Researcher: The target is a bacterial NAD(P)H-dependent oxidoreductase: MKITVLVGNPGAKSRTLALAQSLAEAIVSRLGLDDAAVQTIDLADHASELFDWGSATVSAFNTAVAGSDLVLVASPTYKAAYTGMLKAFLDRYDTNGLAGVIAIPVMTGGSPAHMLAPDTTLRPLLVELGASVPTRSLYVMTSQLDGMDAIFSQWLDANERALAGALRIPA

The starting nanobody, numbered sequentially, is: QVQLQESGGGLVQAGGSLRLSCAASGSIFSSDVMGWYRQAPGKQRELVAVIYGRKTTYADSVKGRFTISRDNAKNTVYLQMDSLRPEDTAVYYCNALSLSTSVPSYWGQGTQVTVSS

In silico complex, binder last:
Amino acid sequence: MKITVLVGNPGAKSRTLALAQSLAEAIVSRLGLDDAAVQTIDLADHASELFDWGSATVSAFNTAVAGSDLVLVASPTYKAAYTGMLKAFLDRYDTNGLAGVIAIPVMTGGSPAHMLAPDTTLRPLLVELGASVPTRSLYVMTSQLDGMDAIFSQWLDANERALAGALRIPA
Amino acid sequence: QVQLQESGGGLVQAGGSLRLSCAASGSIFSSDVMGWYRQAPGKQRELVAVIYGRKTTYADSVKGRFTISRDNAKNTVYLQMDSLRPEDTAVYYCNALSLSTSVPSYWGQGTQVTVSS
């Protein structure tokens, strides 16, 4: 089982990254995936290369995301949507470039006014690229980060069956 | 510290075949993303093929003609190049990237492939 946390925050080691990594750990624990390989791609570390089509590093990240069983795709909310940085990375895929990938859109924000941003902006993008998004997206306000364990537990209670089914995990 | 050694380049006529090999040595290999890139004179280096686990990615210009494969027991990645064309002439570089670290990728020294018309 290969799990990738992909983070499109312009600043490295962001709160968005910490949230997404914690969600990946919660998923691994809840679904009993102790042998899963979990990797993190923090796009902030590679921002200058995202428009370089000859970049070996970004091309390798594109292939690793597309070769994952599960990808948590995480972004802060900028202008009610995902970041331009995340879009620049995802624009490098061909039609159906994420076929066979199970994806979870994850976004952080400062306002409940944007709580639907992951479902209205990020989910359609991932589906356009051929990913399957079997769960509800997760939106977490930065003010809620101290309580994220309870948020993850409730999210997993609602989404665990769909996620396990999509990943073909025996009951 | 990873070291990469390419081999299998040379001169071949158009329509011919070559097989490039890249032997890796060092502490890790099985979790790395491995790939082949090429640079023709006066051009930027471009992706040819990348492999991660069972996932492969090819440049449009080589799809159907080139095949990347990996032998984890030998720590070796291969590029089978069939139906070669003069525009495939370039220096071919092997690349490895570890996803488990923030360390930059590793490059081989390159092997010349020349396709005569």
């Amino acid at each position: 089982m290969k799990i990738t946390v992909l983070v499109g925050n312009p600043g490295a080691k962001s709160r968005t990254l910490a949230l997404a990594q914690s969600l990946a750990e919660a998923i691994v624990s809840r679904l009993g995936l102790d042998d899963a390989a979990v990797q993190t791609i923090d796009l902030a570390d590679h921002a200058s290369e995202l428009f370089d089509w000859g970049s070996a590093t970004v091309s390798a990240f594109n292939t690793a995301v597309a070769g994952s069983d599960l990808v948590l795709v995480a972004s802060p909310t900028y202008k009610a949507a995902y970041t331009g940085m995340l879009k620049a990375f995802l624009d490098r895929y061909d039609t159906n470039g994420l076929a066979g990938v199970i994806a979870i859109p994850v976004m952080t924000g400062g306002s409940p006014a944007h709580m639907l941003a992951p479902d209205t902006t990020l989910r359609p993008l991932l589906v356009e690229l051929g990913a399957s998004v079997p769960t509800r997206s997760l939106y977490v306000m930065t003010s809620q980060l101290d309580g994220m364990d309870a948020i993850f537990s409730q999210w997993l209670d609602a989404n665990e069956r769909a996620l396990a089914g999509a990943l073909r995990i025996p009951a | 510290q990873v070291q990469l050694q390419e081999s299998g380049g040379g001169l071949v006529q158009a329509g011919g075949s070559l097989r490039l090999s890249c032997a890796a040595s060092g502490s890790i290999f099985s979790s790395d993303v491995m790939g082949w890139y090429r640079q023709a004179p006066g051009k930027q280096r471009e992706l040819v093929a990348v492999i991660y686990g069972r996932k492969t990615t090819y440049a449009d210009s080589v799809k159907g003609r080139f095949t990347i494969s990996r032998d984890n027991a030998k720590n070796t990645v291969y590029l089978q190049m069939d139906s070669l064309r003069p525009e495939d002439t370039a220096v071919y570089y092997c690349n490895a990237l570890s996803l488990s670290t923030s360390v930059p990728s590793y490059w081989g020294q390159g092997t010349q492939v020349t396709v005569s018309s």

Modeller: All structures and binding outcomes here are computed, not measured.

Researcher: What happens with K to D at position 55 and L to F at position 99?

Modeller: In CDR2, K55 lies against target A66 and G67; in CDR3, L99 meets target Q39, F61 and A64. Predicted binding is much weaker, so the starting design remains the baseline. No reliable pose emerges. The added negative charge or the bulky ring could be responsible.

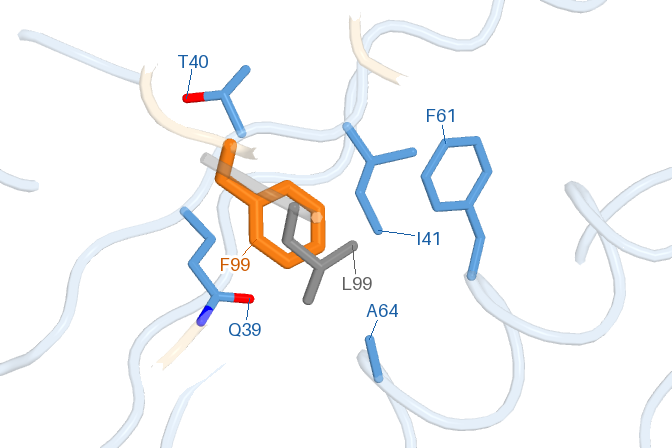
L to F at position 99 near target Q39, F61 and A64, with old side chains gray, new ones orange and target residues blue. Each close-up shows one of several predicted models, with close polar atoms joined by dashes; the discussion ignores those that don't recur across predictions.

Researcher: And T to Y at position 57?

Modeller: This CDR2 threonine hydrogen-bonds to target T63. The calculation strongly disfavors the mutant, and we drop it. Its placement on the target is uncertain, perhaps because tyrosine is too large to fit beside that helix.

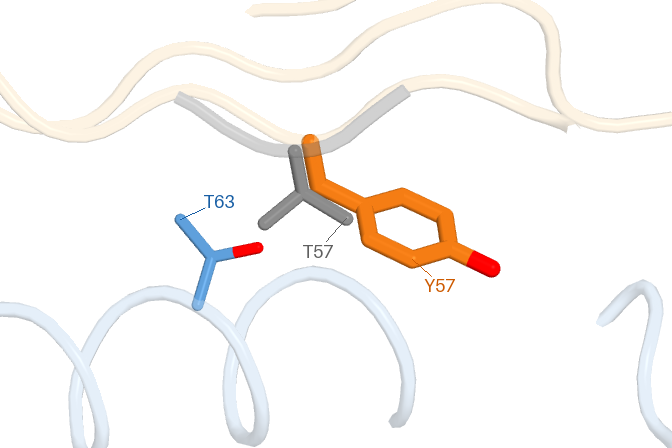
T to Y at position 57, with target T63.

Researcher: What about S to D at position 31 with G to N at position 53?

Modeller: Neither S31 in CDR1 nor G53 in CDR2 has a lasting contact. Predicted binding is stronger, making this the baseline. D31 forms a salt bridge with target K2, while N53 rests against that lysine and hydrogen-bonds to the backbone of target G67. Both plausibly contribute by giving exposed polar groups a partner.

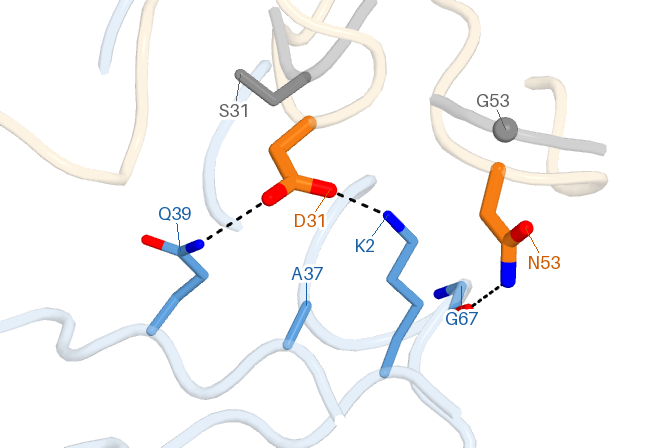
S to D at position 31 and G to N at position 53, with target K2 and G67.

Researcher: Suppose we make K to A at position 55?

Modeller: The lysine still leans on target A66 and G67. Replacing it is expected to help, and the alanine carries forward. It keeps the contact with target A66, and binder R54 gains a hydrogen bond to the backbone of target S68. A small, uncharged side chain may let CDR2 settle better.

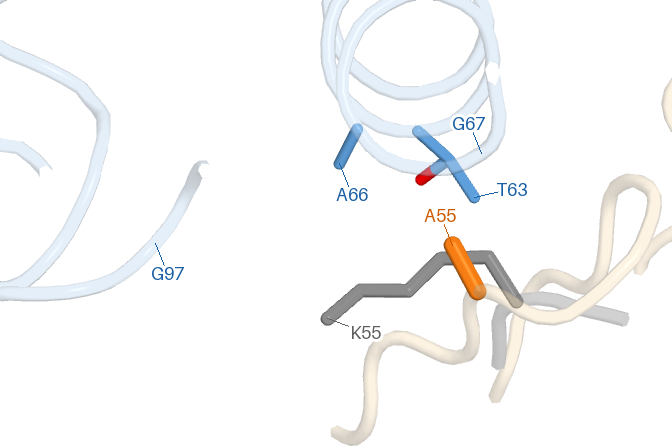
K to A at position 55, with target A66 and G67.

Researcher: How does S to L at position 100 fare?

Modeller: This CDR3 serine hydrogen-bonds to target Q39 through its own backbone. Predicted binding is essentially unchanged, as is the baseline. Leucine only grazes target V38 and Q39, while binder Y52 picks up a hydrogen bond to that glutamine, possibly offsetting the lost one.

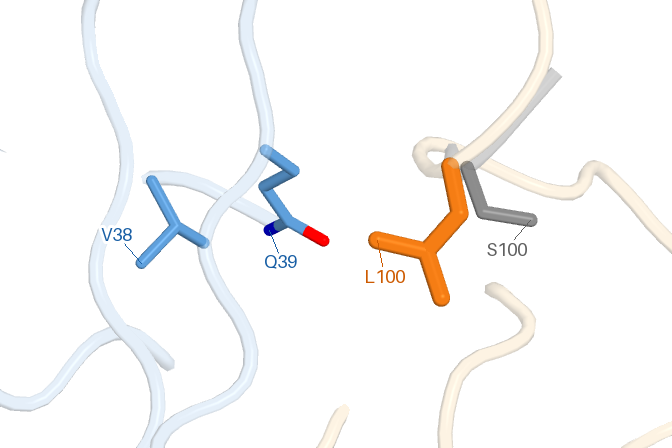
S to L at position 100, with target V38 and Q39.

Researcher: And R to L at position 54?

Modeller: From CDR2, R54 hydrogen-bonds to the backbone of target S68 and G100 and forms a salt bridge with target D69. The mutation is predicted to diminish binding, so arginine stays. Leucine makes no consistent contact, probably because it lacks the reach, charge and hydrogen-bond donors these target loops suit.

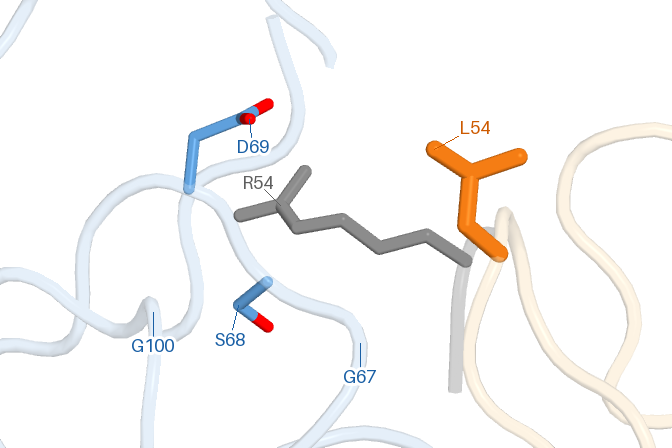
R to L at position 54, with target S68, D69 and G100.

Researcher: What of L to I at position 99 with S to R at position 102?

Modeller: L99 sits against target Q39, F61 and A64, and S102, also in CDR3, brushes target T40. Predicted binding is about the same, and neither is kept. Isoleucine retains leucine's partners and adds target I41, while arginine only skims target K13 and D45. The largely hydrophobic patch appears to accept either aliphatic shape.

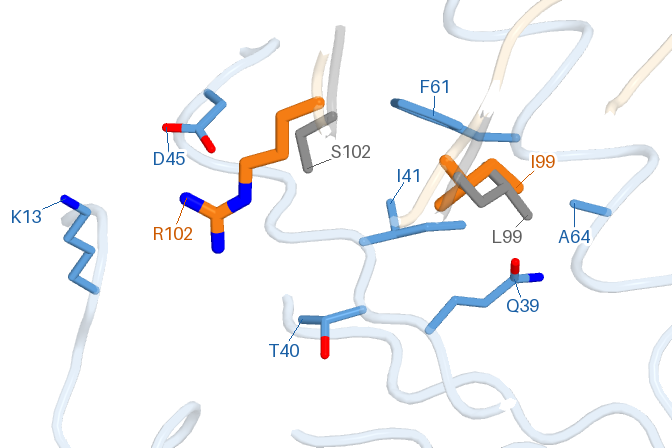
L to I at position 99 and S to R at position 102, with target Q39, I41, D45 and F61.

Researcher: Then V to Y at position 50 with L to R at position 99?

Modeller: V50 in CDR2 touches target T63, and L99 covers that same patch. Predicted binding is greatly reduced, so both are discarded. Tyrosine spreads over target S59, A60 and T63, but arginine leaves the patch and just grazes target A37. Lost hydrophobic packing is a likely cause, though the tyrosine may also crowd the helix.

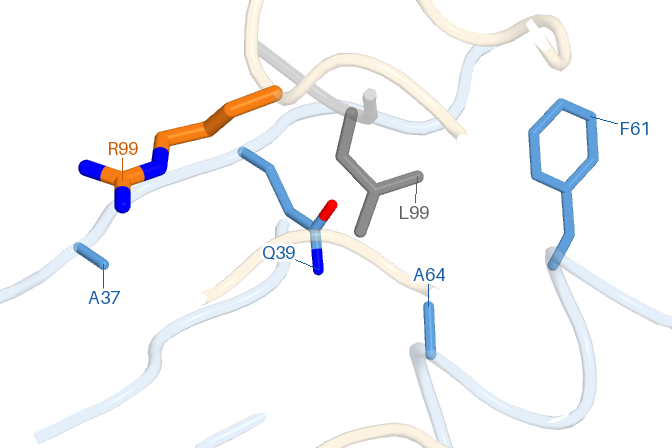
L to R at position 99, with target A37, Q39, F61 and A64.

Researcher: What does V to I at position 33 do?

Modeller: This CDR1 valine rests on target A60. The calculation shows no clear preference, and the baseline stands. The longer isoleucine also reaches target A64, and binder D31 gains a backbone hydrogen bond to target Q39, but these extra contacts bring no evident benefit.

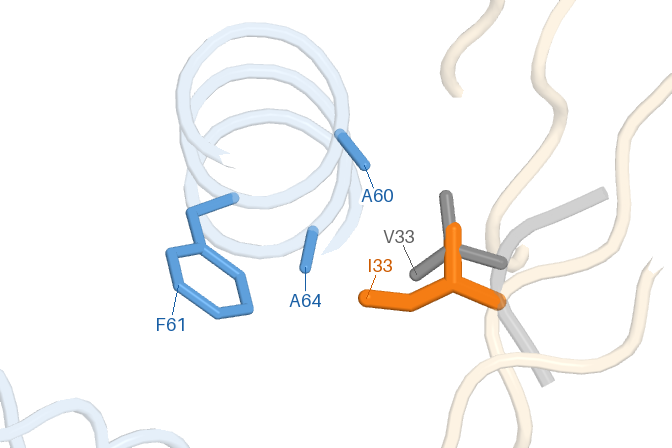
V to I at position 33, with target A60 and A64.

Researcher: And S to L at position 100 together with V to E at position 103?

Modeller: S100 has its backbone bond to target Q39, while V103 in CDR3 has no regular partner. The pair is predicted to boost binding and becomes the baseline. Neither new residue holds onto the target, though binder Y52 engages target K2 and Q39, and framework K63 forms a salt bridge with target D94. Since leucine alone made no difference, the glutamate or the combination probably matters, by some indirect route.

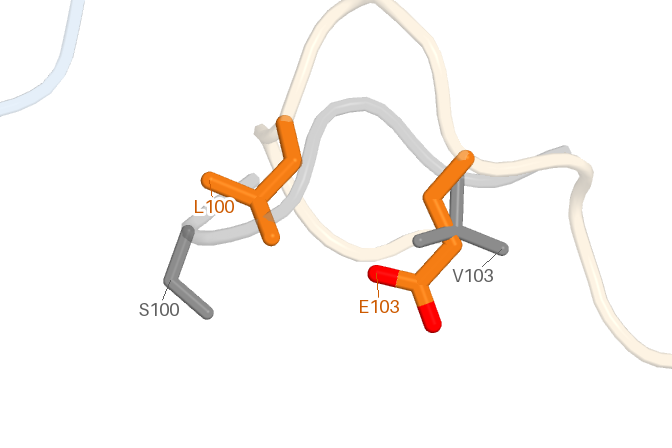
S to L at position 100 and V to E at position 103, with the old binder overlaid on the new pose and no target residue close enough to draw.

Researcher: How about T to N at position 57?

Modeller: The threonine still hydrogen-bonds to target T63. Predicted binding hardly moves, so we keep the baseline. Asparagine touches that residue only lightly, suggesting the bond is dispensable and that tyrosine's problem was bulk.

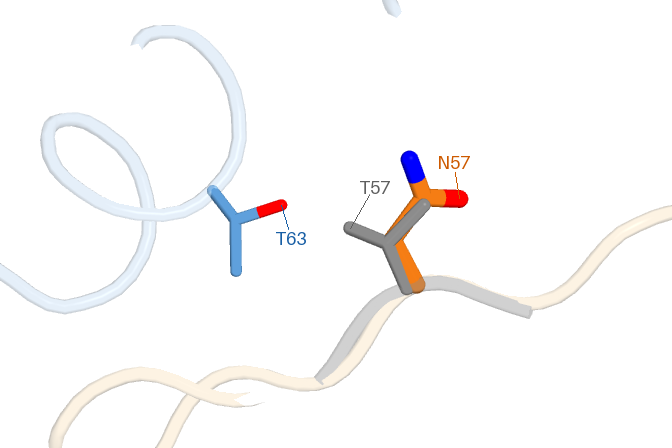
T to N at position 57, with target T63.

Researcher: Now combine V to I at position 33, T to N at position 57 and T to R at position 101.

Modeller: V33 meets target A60, binder T57 bonds to target T63, and T101 in CDR3 has no persistent contact. Predicted binding is improved, and all three carry forward. I33 shifts to target A64, N57 skims target S59 and T63, and R101 finds no partner. Binder L47 and V50 gain packing against target A56 and A60, respectively, while the framework salt bridge disappears. The first two mutations were neutral separately, but these contacts don't establish whether arginine or the combination is responsible.

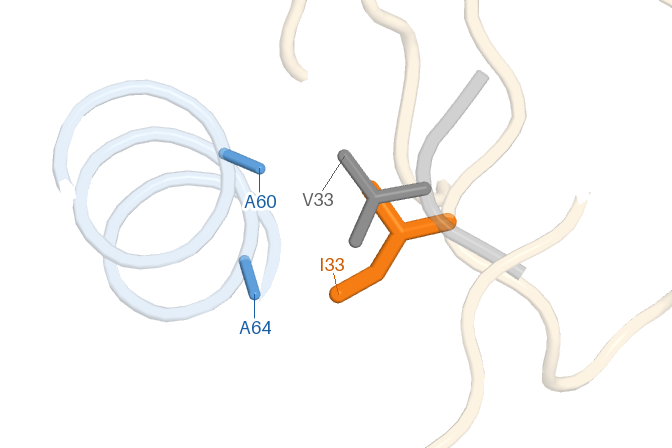
V to I at position 33, with target A60 and A64.

Researcher: What follows from S to Y at position 30 with I to L at position 33?

Modeller: In CDR1, the backbone of S30 hydrogen-bonds to target K2, and I33 touches target A64. This mutant is expected to hurt binding badly and is set aside. Tyrosine keeps the backbone bond, and leucine meets target A60 and A64, but binder V50 loses target A60 and binder Y52 loses target T63. Either mutation might be nudging CDR2 off the helix.

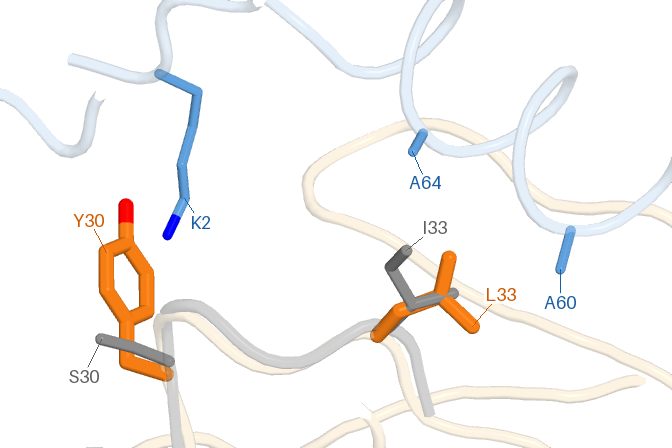
S to Y at position 30 and I to L at position 33, with target K2, A60 and A64.

Researcher: And P to K at position 104?

Modeller: This CDR3 proline makes no sustained contact. The mutation is favored by the calculation and joins the baseline. Lysine doesn't engage the target either, but binder I33 regains target A60 and binder L99 regains target Q39, while binder E103 approaches the like-charged target D45. Removing proline's backbone constraint may let the loop adjust, although the contacts offer no direct explanation.

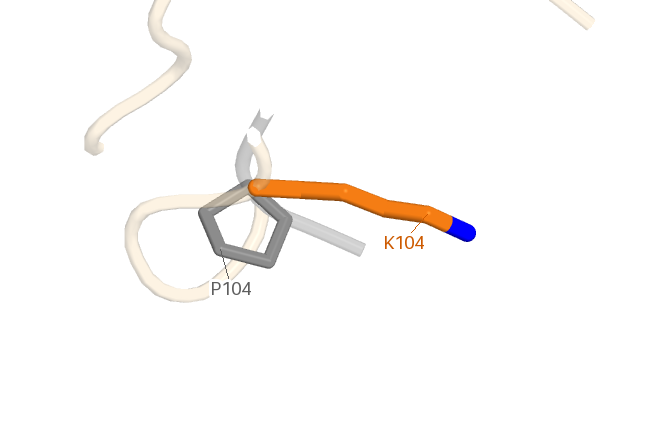
P to K at position 104, with no target residue near enough to draw.

Researcher: What about Y to L at position 52 with N to G at position 57?

Modeller: Y52 in CDR2 lies across target K2, T63, A64 and G67 and hydrogen-bonds to target Q39; N57 brushes target S59 and T63. Predicted binding is far weaker, so the baseline holds. Leucine retains only target K2 and A64, and glycine scarcely meets target T63. Losing the broad ring probably costs packing, though glycine could also loosen the binder.

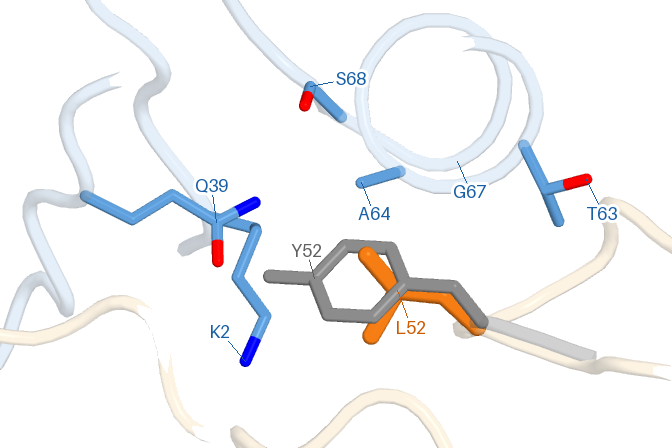
Y to L at position 52, with target K2, Q39, T63, A64 and G67.

Researcher: And Y to F at position 52?

Modeller: Starting from those same tyrosine contacts, predicted binding is effectively unchanged, and tyrosine stays. Phenylalanine preserves the packing and rests against target Q39 without the hydrogen bond. The ring therefore seems to matter more than the hydroxyl.

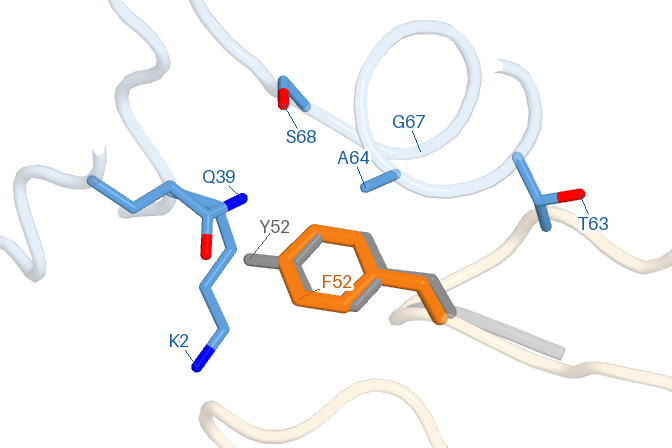
Y to F at position 52, with target K2, Q39, T63, A64 and G67.

Researcher: Which design is best overall?

Modeller: The baseline that added P to K at position 104, with a confidently modelled interface and much stronger predicted binding than the start. It carries D31, I33, N53, A55, N57, L100, R101, E103 and K104: QVQLQESGGGLVQAGGSLRLSCAASGSIFSDDIMGWYRQAPGKQRELVAVIYNRATNYADSVKGRFTISRDNAKNTVYLQMDSLRPEDTAVYYCNALSLLRSEKSYWGQGTQVTVSS

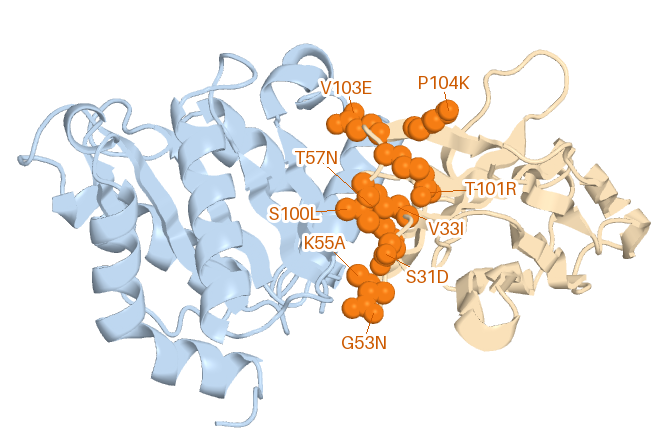
The final complex, with the target pale blue, the binder pale orange and side chains that differ from the start as orange spheres.

Researcher: What does this target want from a binder?

Modeller: The predictions favor hydrophobic cover for the target's alanine-rich helix: valine or isoleucine at binder position 33, an aromatic ring at 52, and leucine or isoleucine at 99 against target F61. Binder Y37, L47 and V50 extend that cover.

Around it, they favor polar partners: the pairing of binder D31 and N53 at target K2 and G67, and binder R54 reaching the backbone of target S68 and G100. Alanine suits binder position 55, and a modest polar side chain suits 57. The CDR3 combination of L100, R101, E103 and K104 is also favored, for less clear reasons, although binder E103 ends up against target H46 and F61.

The predictions argue against tyrosine at binder position 57 and leucine at 54. Phenylalanine or arginine at 99, aspartate at 55, tyrosine at 30 or 50, leucine at 33 or 52, and glycine at 57 also call for caution, though each appears only within a disfavored pair.